Biochemist: The target is the DNA polymerase beta domain protein region from Bacillaceae.

Its sequence: MLTSALQQRIIDVLTTKLSPWVIYLFGSYAQGSERPDSDLDLAVAAERTLEPYTLFMTGQEIASLTGKEVDLVDLKAASTVFQVQIISTGQVIYCTNENRRLQYEATVLKMYARLNEERKAILDGIKERGSIYDT

The starting minibinder: SRAERRLFRRYLKFLIINRLQDAFADAGIKVTKKQLAAPVDAELAKVEGSEGYEEMFEEFKAKMAQ

Backbone model:
Amino acid sequence: MLTSALQQRIIDVLTTKLSPWVIYLFGSYAQGSERPDSDLDLAVAAERTLEPYTLFMTGQEIASLTGKEVDLVDLKAASTVFQVQIISTGQVIYCTNENRRLQYEATVLKMYARLNEERKAILDGIKERGSIYDT
Amino acid sequence: SRAERRLFRRYLKFLIINRLQDAFADAGIKVTKKQLAAPVDAELAKVEGSEGYEEMFEEFKAKMAQ
């Protein structure tokens, strides 16, 4: 578990450097299953484009601050499936607009549901061909 | 410098691991950054010193100087 003080320091670095509108804590620290050597997993969404270099250097600052390995994810650059994993298992630690967050999460889940329908159709087609060959 | 090369290597690992996490998530396979670290280190060792690697390193240094 992160202390409230340490978590606030992490939020301060992220807001100063990246100007995010939402921050998620995810992975083992969000689930309470962390070990001393566990990575600190953080995800952000911002209005502006986040360059990978900026994301990396911000992560390095948090690693120096916390003494932990840091995984810092830009939600806008992550796949839909990865975004679903983060929003469904993570913890919101900072948000400037809760209605926006709810709309964002609903949008991601709708995209995921559509992706699953497309994959189901493909998989069902494979099963049908497999059944034909079995006969 | 050696310090710059170490930081650059960490930056490349960061980029590659993020792409791999996305790819595995899309395939429905859960992986941790820890599980990916050794395979990524092995692949980086194969290309360290190559012309492409050195070009990326020079670009990284230029970005640090800004």
């Amino acid at each position: 578990m992160l202390t409230s003080a340490l978590q606030q320091r992490i939020i301060d670095v992220l807001t100063t450097k990246l100007s995010p509108w939402v921050i998620y804590l995810f992975g083992s620290y969000a689930q309470g299953s962390e070990r001393p050597d566990s990575d600190l997993d953080l995800a952000v969404a911002a209005e502006r484009t986040l360059e990978p270099y900026t994301l990396f250097m911000t992560g390095q600052e948090i690693a120096s601050l916390t003494g932990k390995e840091v995984d810092l994810v830009d939600l806008k650059a992550a796949s839909t499936v990865f975004q679903v994993q983060i929003i469904s298992t993570g913890q919101v630690i900072y948000c400037t607009n809760e209605n926006r967050r709810l709309q964002y999460e609903a949008t991601v889940l709708k995209m995921y549901a559509r992706l699953n329908e497309e994959r189901k159709a493909i998989l069902d087609g494979i099963k049908e061909r497999g059944s034909i060959y079995d006969t | 410098s050696r310090a710059e090369r170490r930081l650059f290597r960490r930056y490349l690992k960061f980029l590659i691991i993020n792409r791999l996490q996305d790819a595995f998530a899309d395939a429905g396979i859960k992986v941790t950054k820890k599980q990916l670290a050794a395979p990524v280190d092995a692949e980086l060792a194969k290309v360290e010193g190559s012309e492409g690697y050195e070009e990326m390193f020079e670009e990284f240094k230029a970005k640090m100087a800004q």

Every structure and binding outcome here is a computed prediction, and none comes from an experiment.

What does arginine in place of the binder's Gln21 do?

Structural biologist: It is predicted to strengthen binding. Glutamine, in helix 1, rests against the target's Phe82. Arginine keeps that contact and adds a salt bridge to the target's Asp71, which probably explains the gain. This variant becomes the parent.

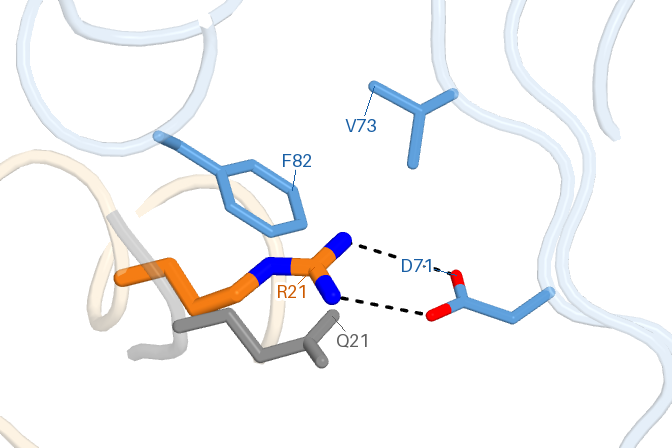
Arginine in place of Gln21 near target Asp71 and Phe82, with the old side chain gray, the new one orange and target residues blue. These views use one predicted model apiece and draw its polar contacts as dashes; the discussion ignores those that don't recur across predictions.

Biochemist: And aspartate in place of Arg21, with leucine in place of Lys33?

Structural biologist: The modelled interface deteriorates sharply. Aspartate puts a negative charge beside the target's Asp71. Lys33, in helix 2, forms salt bridges with the target's Asp39, Asp41 and Asp71, which leucine cannot replace. Both mutations plausibly suit this acidic patch poorly, though their effects can't be separated.

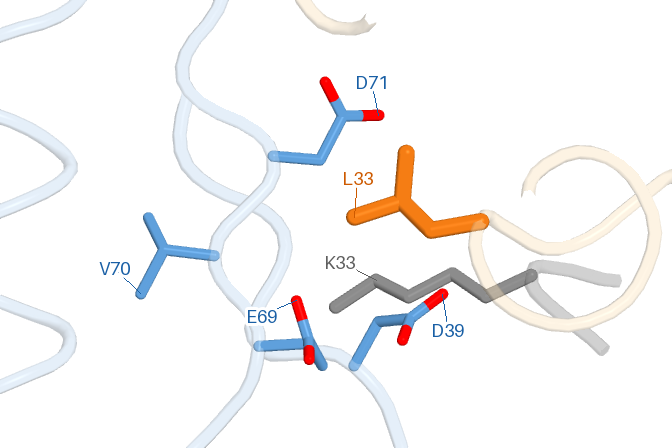
Leucine in place of Lys33 near target Asp39, Glu69 and Asp71, with the old binder overlaid on the new pose.

Biochemist: What about threonine in place of Tyr11?

Structural biologist: That variant is predicted to bind far worse, and its position on the target becomes uncertain. Tyrosine lies against the target's Tyr53 and Phe56, and threonine is presumably too small to cover those rings.

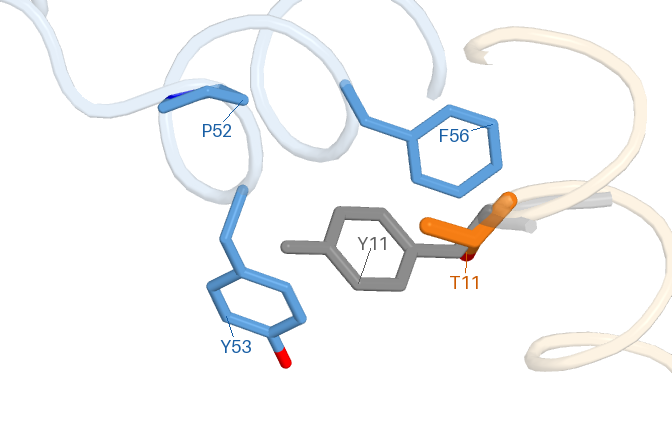
Threonine in place of Tyr11, with target Pro52, Tyr53 and Phe56.

Biochemist: Lysine in place of Arg10?

Structural biologist: Predicted binding is essentially unchanged. Both offer a positive charge and a long stem that leans on the target's Phe56. The parent keeps arginine.

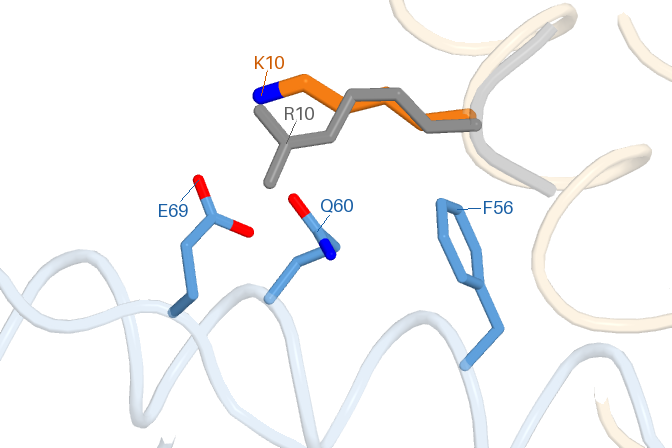
Lysine in place of Arg10, with target Phe56, Gln60 and Glu69.

Biochemist: Suppose lysine in place of Arg10 comes with glutamine in place of Arg2?

Structural biologist: The modelled interface holds level. Lysine again meets the target's Phe56, and neither residue at position 2 touches the target consistently. Neither mutation is kept.

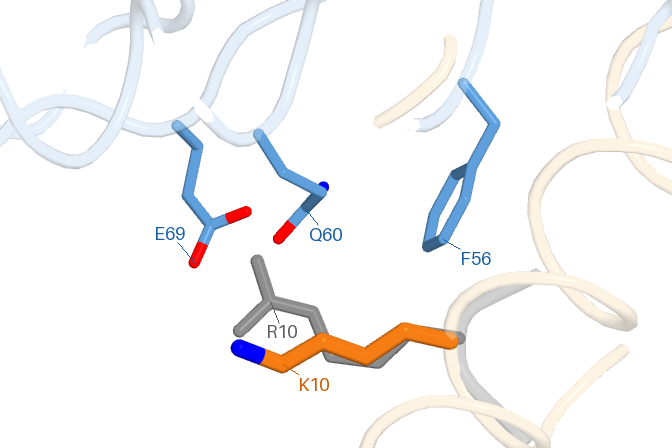
Lysine in place of Arg10, near target Phe56, Gln60 and Glu69.

Biochemist: And lysine in place of Arg10 with phenylalanine in place of Ile17?

Structural biologist: This pair is predicted to bind better, and both enter the parent. Lysine alone is neutral, which points to phenylalanine or the combination. Yet the ring only grazes the target's Asp71, where isoleucine has no lasting contact, so the contacts leave the gain unexplained.

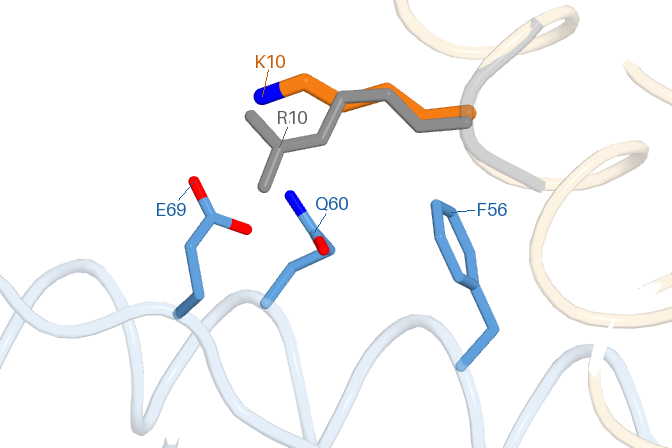
Lysine in place of Arg10, shown beside target Phe56, Gln60 and Glu69.

Biochemist: How does leucine in place of Ala25 fare?

Structural biologist: It makes little predicted difference. Alanine already touches the target's Val81 and Phe82, and the larger leucine finds the same partners. Alanine stays.

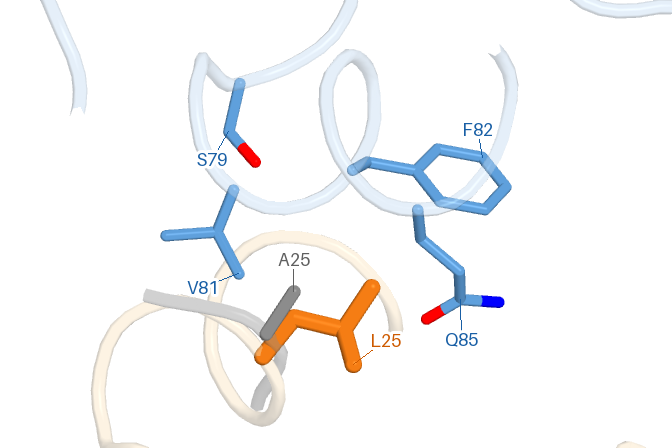
Leucine in place of Ala25, with target Ser79, Val81 and Phe82.

Biochemist: Phenylalanine in place of Leu15?

Structural biologist: It is predicted to weaken binding greatly. Leucine sits against the target's Pro52, whereas phenylalanine settles on no target residue, and the binder's Lys33 loses packing with the target's Asp39. The rigid ring may fit this spot poorly despite being hydrophobic.

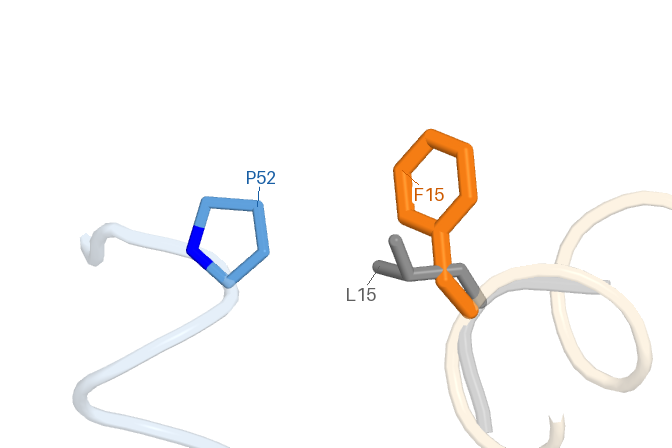
Phenylalanine in place of Leu15, with target Pro52.

Biochemist: What happens with phenylalanine in place of Met64?

Structural biologist: The modelled interface deteriorates markedly. Methionine, in helix 3, lies on the target's Tyr53. Phenylalanine meets the target's Met57 instead, and the binder's Leu7 loses its own contact there. A flexible chain seems to fit where a ring disturbs its neighbours.

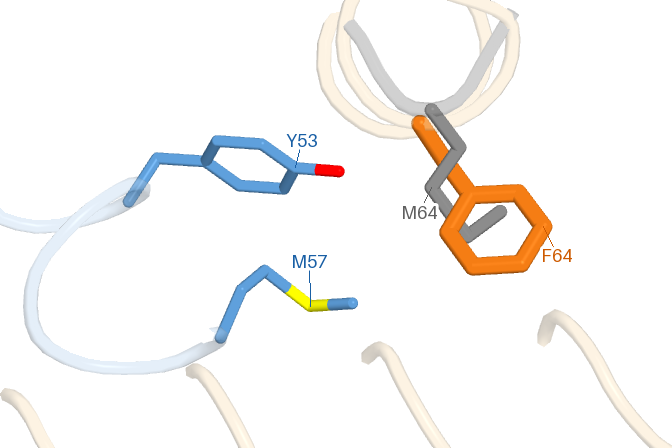
Phenylalanine in place of Met64, with target Tyr53 and Met57.

Biochemist: Isoleucine in place of Ala25?

Structural biologist: Predicted binding stays about the same. Isoleucine touches the target's Val81 and Phe82 as alanine does, while the binder's Asp22 slips off the target's Ser79. The extra bulk brings no apparent benefit and isn't kept.

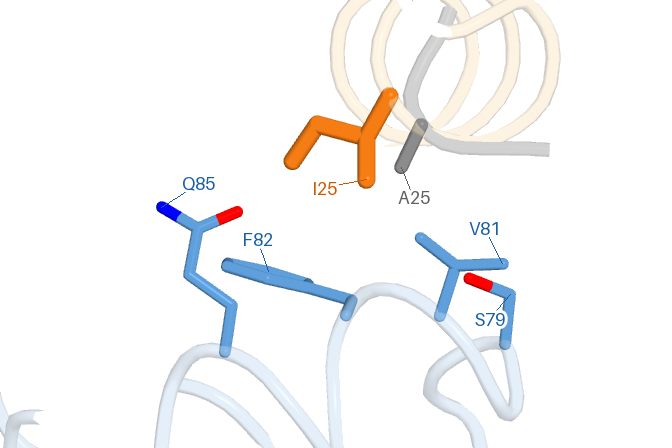
Isoleucine in place of Ala25, with target Ser79, Val81 and Phe82.

Biochemist: What about asparagine in place of Asp22?

Structural biologist: The modelled interface improves. Both residues nestle against the target's Ala78 and Ser79, but asparagine also hydrogen bonds to the backbone of Ala77 and Ser79. Its amide can donate hydrogen bonds, unlike a carboxylate, and that seems to outweigh a few lost contacts, including the binder's Asp26 bonding to Ser79. It joins the parent.

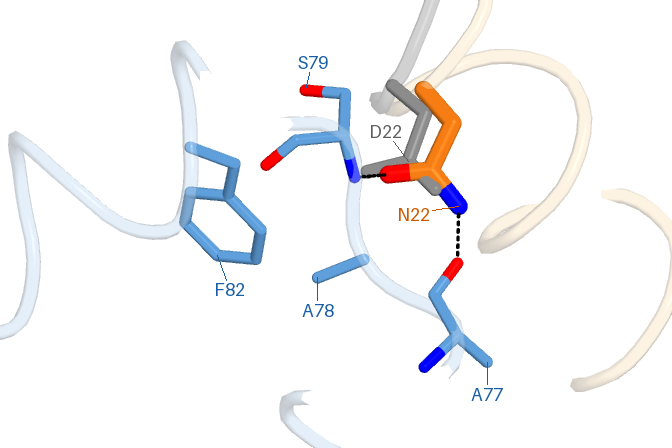
Asparagine in place of Asp22, with target Ala77, Ala78 and Ser79.

Biochemist: Glutamate in place of Lys10, with isoleucine in place of Phe14?

Structural biologist: Together they are predicted to bind much worse. Glutamate gives up lysine's salt bridge to the target's Glu69 and its contact with Gln60. Phe14 spans the target's Pro52, Leu55 and Phe56, while isoleucine reaches only Phe56. The reversed charge, the reduced hydrophobic cover or both could be responsible.

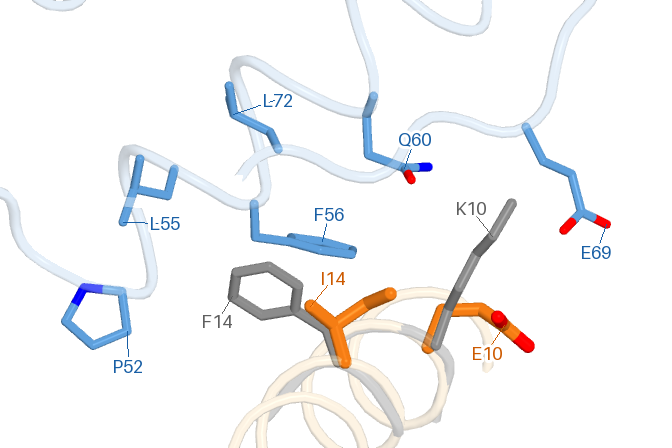
Isoleucine in place of Phe14 and glutamate in place of Lys10, with target Pro52, Leu55, Phe56 and Glu69.

Biochemist: And leucine in place of Ala25 on the current parent?

Structural biologist: There is no appreciable change in predicted binding. Leucine touches the target's Phe82 as well as Val81, but lacks the backbone hydrogen bond alanine now makes to the target's Arg119. That may be an even trade, and alanine remains.

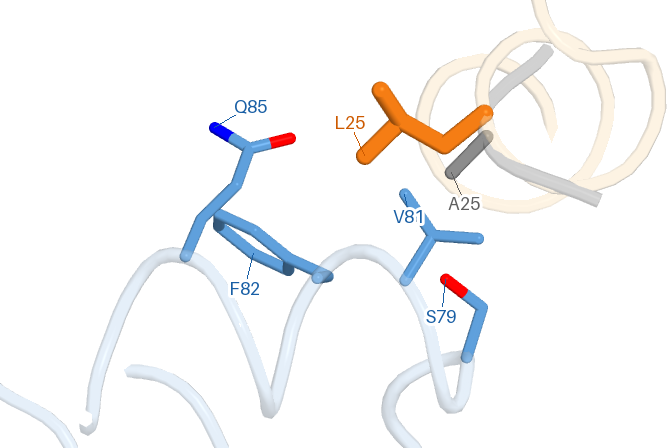
Leucine in place of Ala25, beside target Val81 and Phe82.

Biochemist: Glutamine in place of Asp26?

Structural biologist: The modelled interface is about as good as before. Either residue bonds to the target's Arg119 through its own backbone, so the side chain probably matters little. The parent keeps aspartate.

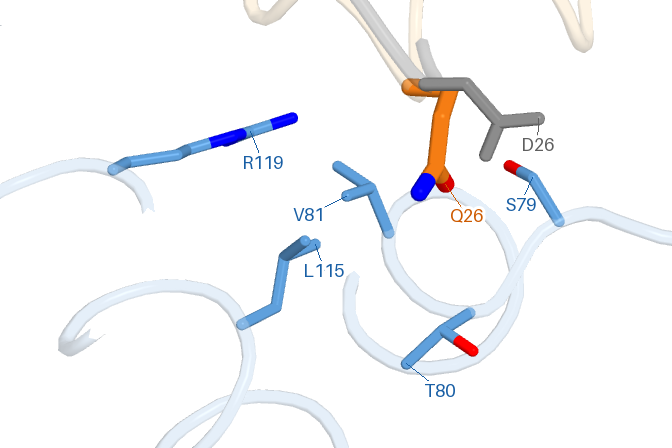
Glutamine in place of Asp26, with target Ser79, Val81 and Arg119.

Biochemist: Tyrosine in place of the binder's Phe60?

Structural biologist: That is predicted to weaken binding. Phenylalanine, in helix 3, rests on the target's Tyr53. Tyrosine loses that contact, and the binder's Met64 loses its backbone hydrogen bond to Tyr53. The added hydroxyl may be hard to accommodate.

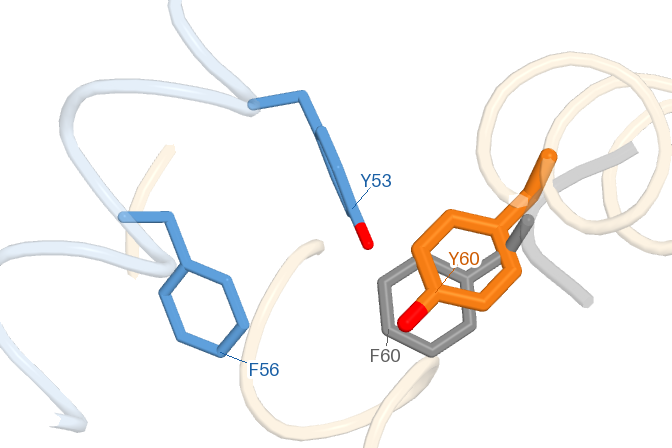
Tyrosine in place of Phe60, with target Tyr53 and Phe56.

Biochemist: How about tyrosine in place of Phe14, with glycine in place of Asn22?

Structural biologist: The variant is predicted to bind worse. Tyrosine gains a hydrogen bond to the backbone of the target's Leu72 but leaves Pro52. Glycine, with no side chain, loses asparagine's hydrogen bonds and only brushes the target's Ser79. It may also loosen the helix, but the cost can't be assigned to either mutation.

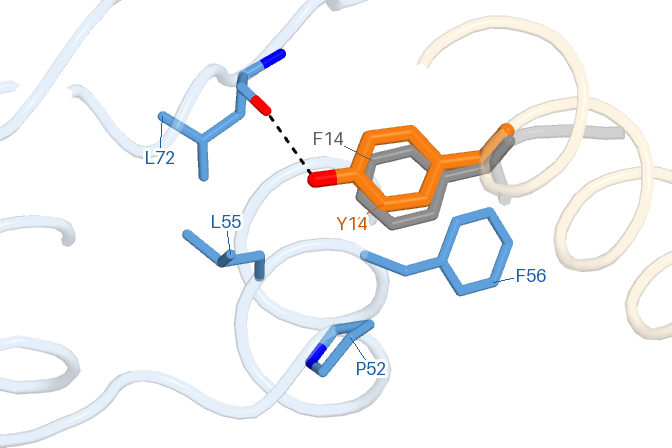
Tyrosine in place of Phe14, with target Pro52, Leu55, Phe56 and Leu72.

Biochemist: Proline in place of Leu15?

Structural biologist: The modelled interface deteriorates. Like phenylalanine, proline loses contact with the target's Pro52, and the binder's Lys33 loses salt bridges to the target's Asp41 and Asp71. Proline may also distort helix 1.

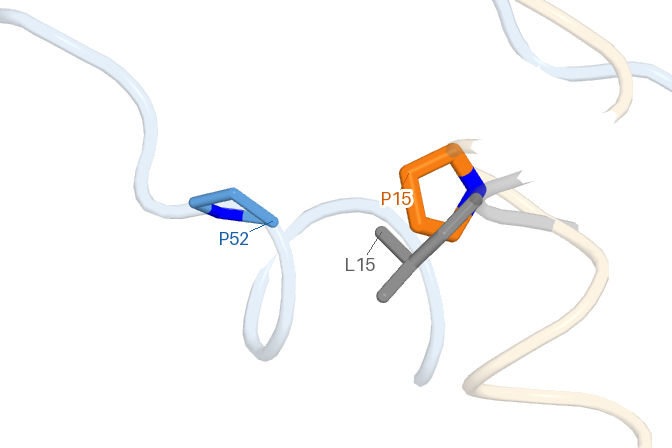
Proline in place of Leu15, with target Pro52.

Biochemist: Lysine in place of Arg21?

Structural biologist: It is predicted to bind far worse. Lysine keeps both the salt bridge to the target's Asp71 and the contact with Phe82, so the contacts don't account for the drop. Arginine's broad, flat guanidinium group may fit in a way that charge alone cannot match.

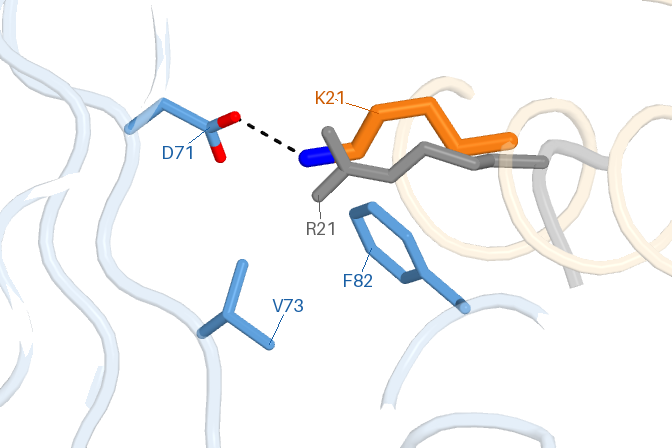
Lysine in place of Arg21, with target Asp71, Val73 and Phe82.

Biochemist: And glutamine in place of Tyr11, with tyrosine in place of Phe14?

Structural biologist: The modelled interface deteriorates severely. Glutamine keeps the target's Phe56 but loses Tyr53. Tyrosine at 14 bonds to the backbone of the target's Leu72 but leaves Pro52 and Leu55, and the binder's Asn22 and Lys33 also lose polar contacts. Neither mutation is isolated, though the result fits the earlier hint that position 11 needs its ring.

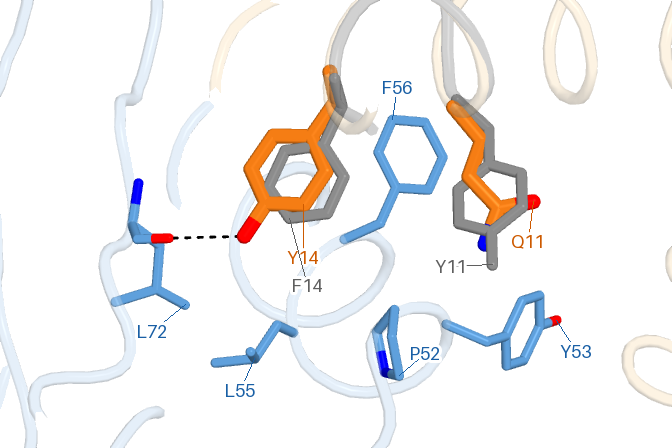
Tyrosine in place of Phe14 and glutamine in place of Tyr11, with target Pro52, Tyr53, Leu55, Phe56 and Leu72.

Biochemist: Which design comes out best overall?

Structural biologist: The one carrying Lys10, Phe17, Arg21 and Asn22. It is predicted to bind far better than the starting design, with a confidently modelled interface.

Its sequence: SRAERRLFRKYLKFLIFNRLRNAFADAGIKVTKKQLAAPVDAELAKVEGSEGYEEMFEEFKAKMAQ

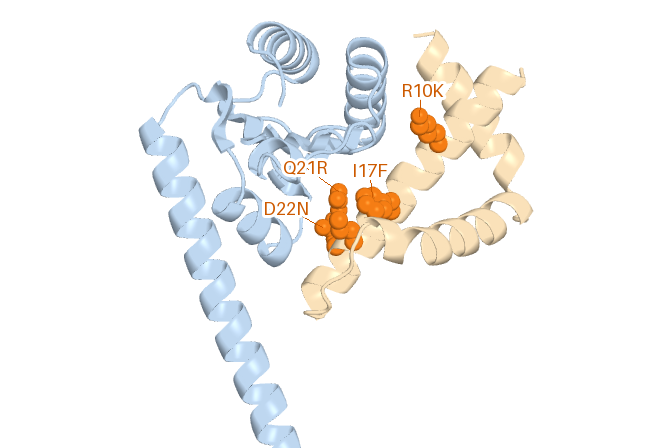
The final complex, with the target pale blue, the binder pale orange and side chains that differ from the start as orange spheres.

Biochemist: So what does this target want from a binder?

Structural biologist: The predictions favor close hydrophobic cover of the target's helix bearing Pro52, Tyr53, Leu55, Phe56 and Met57. The binder supplies it with aromatic Tyr11, Phe14 and Phe60, and with Leu7, Leu15 and Met64.

They also favor positive side chains facing the target's acidic residues: arginine specifically at 21 for Asp71, Lys33 for Asp39, Asp41 and Asp71, and lysine or arginine at 10 near Glu69. Asparagine at 22 suits the target's loop backbone, and phenylalanine at 17 is worth keeping, although its role is unclear. Positions 2, 25 and 26 tolerate the mutations tried.

The predictions argue against shrinking Tyr11, putting phenylalanine at 15 or 64, proline at 15, lysine at 21 or tyrosine at 60. Less certainly, since these mutations come only in pairs, they disfavor acids at 10 or 21, replacing Phe14 or Lys33, and glycine at 22.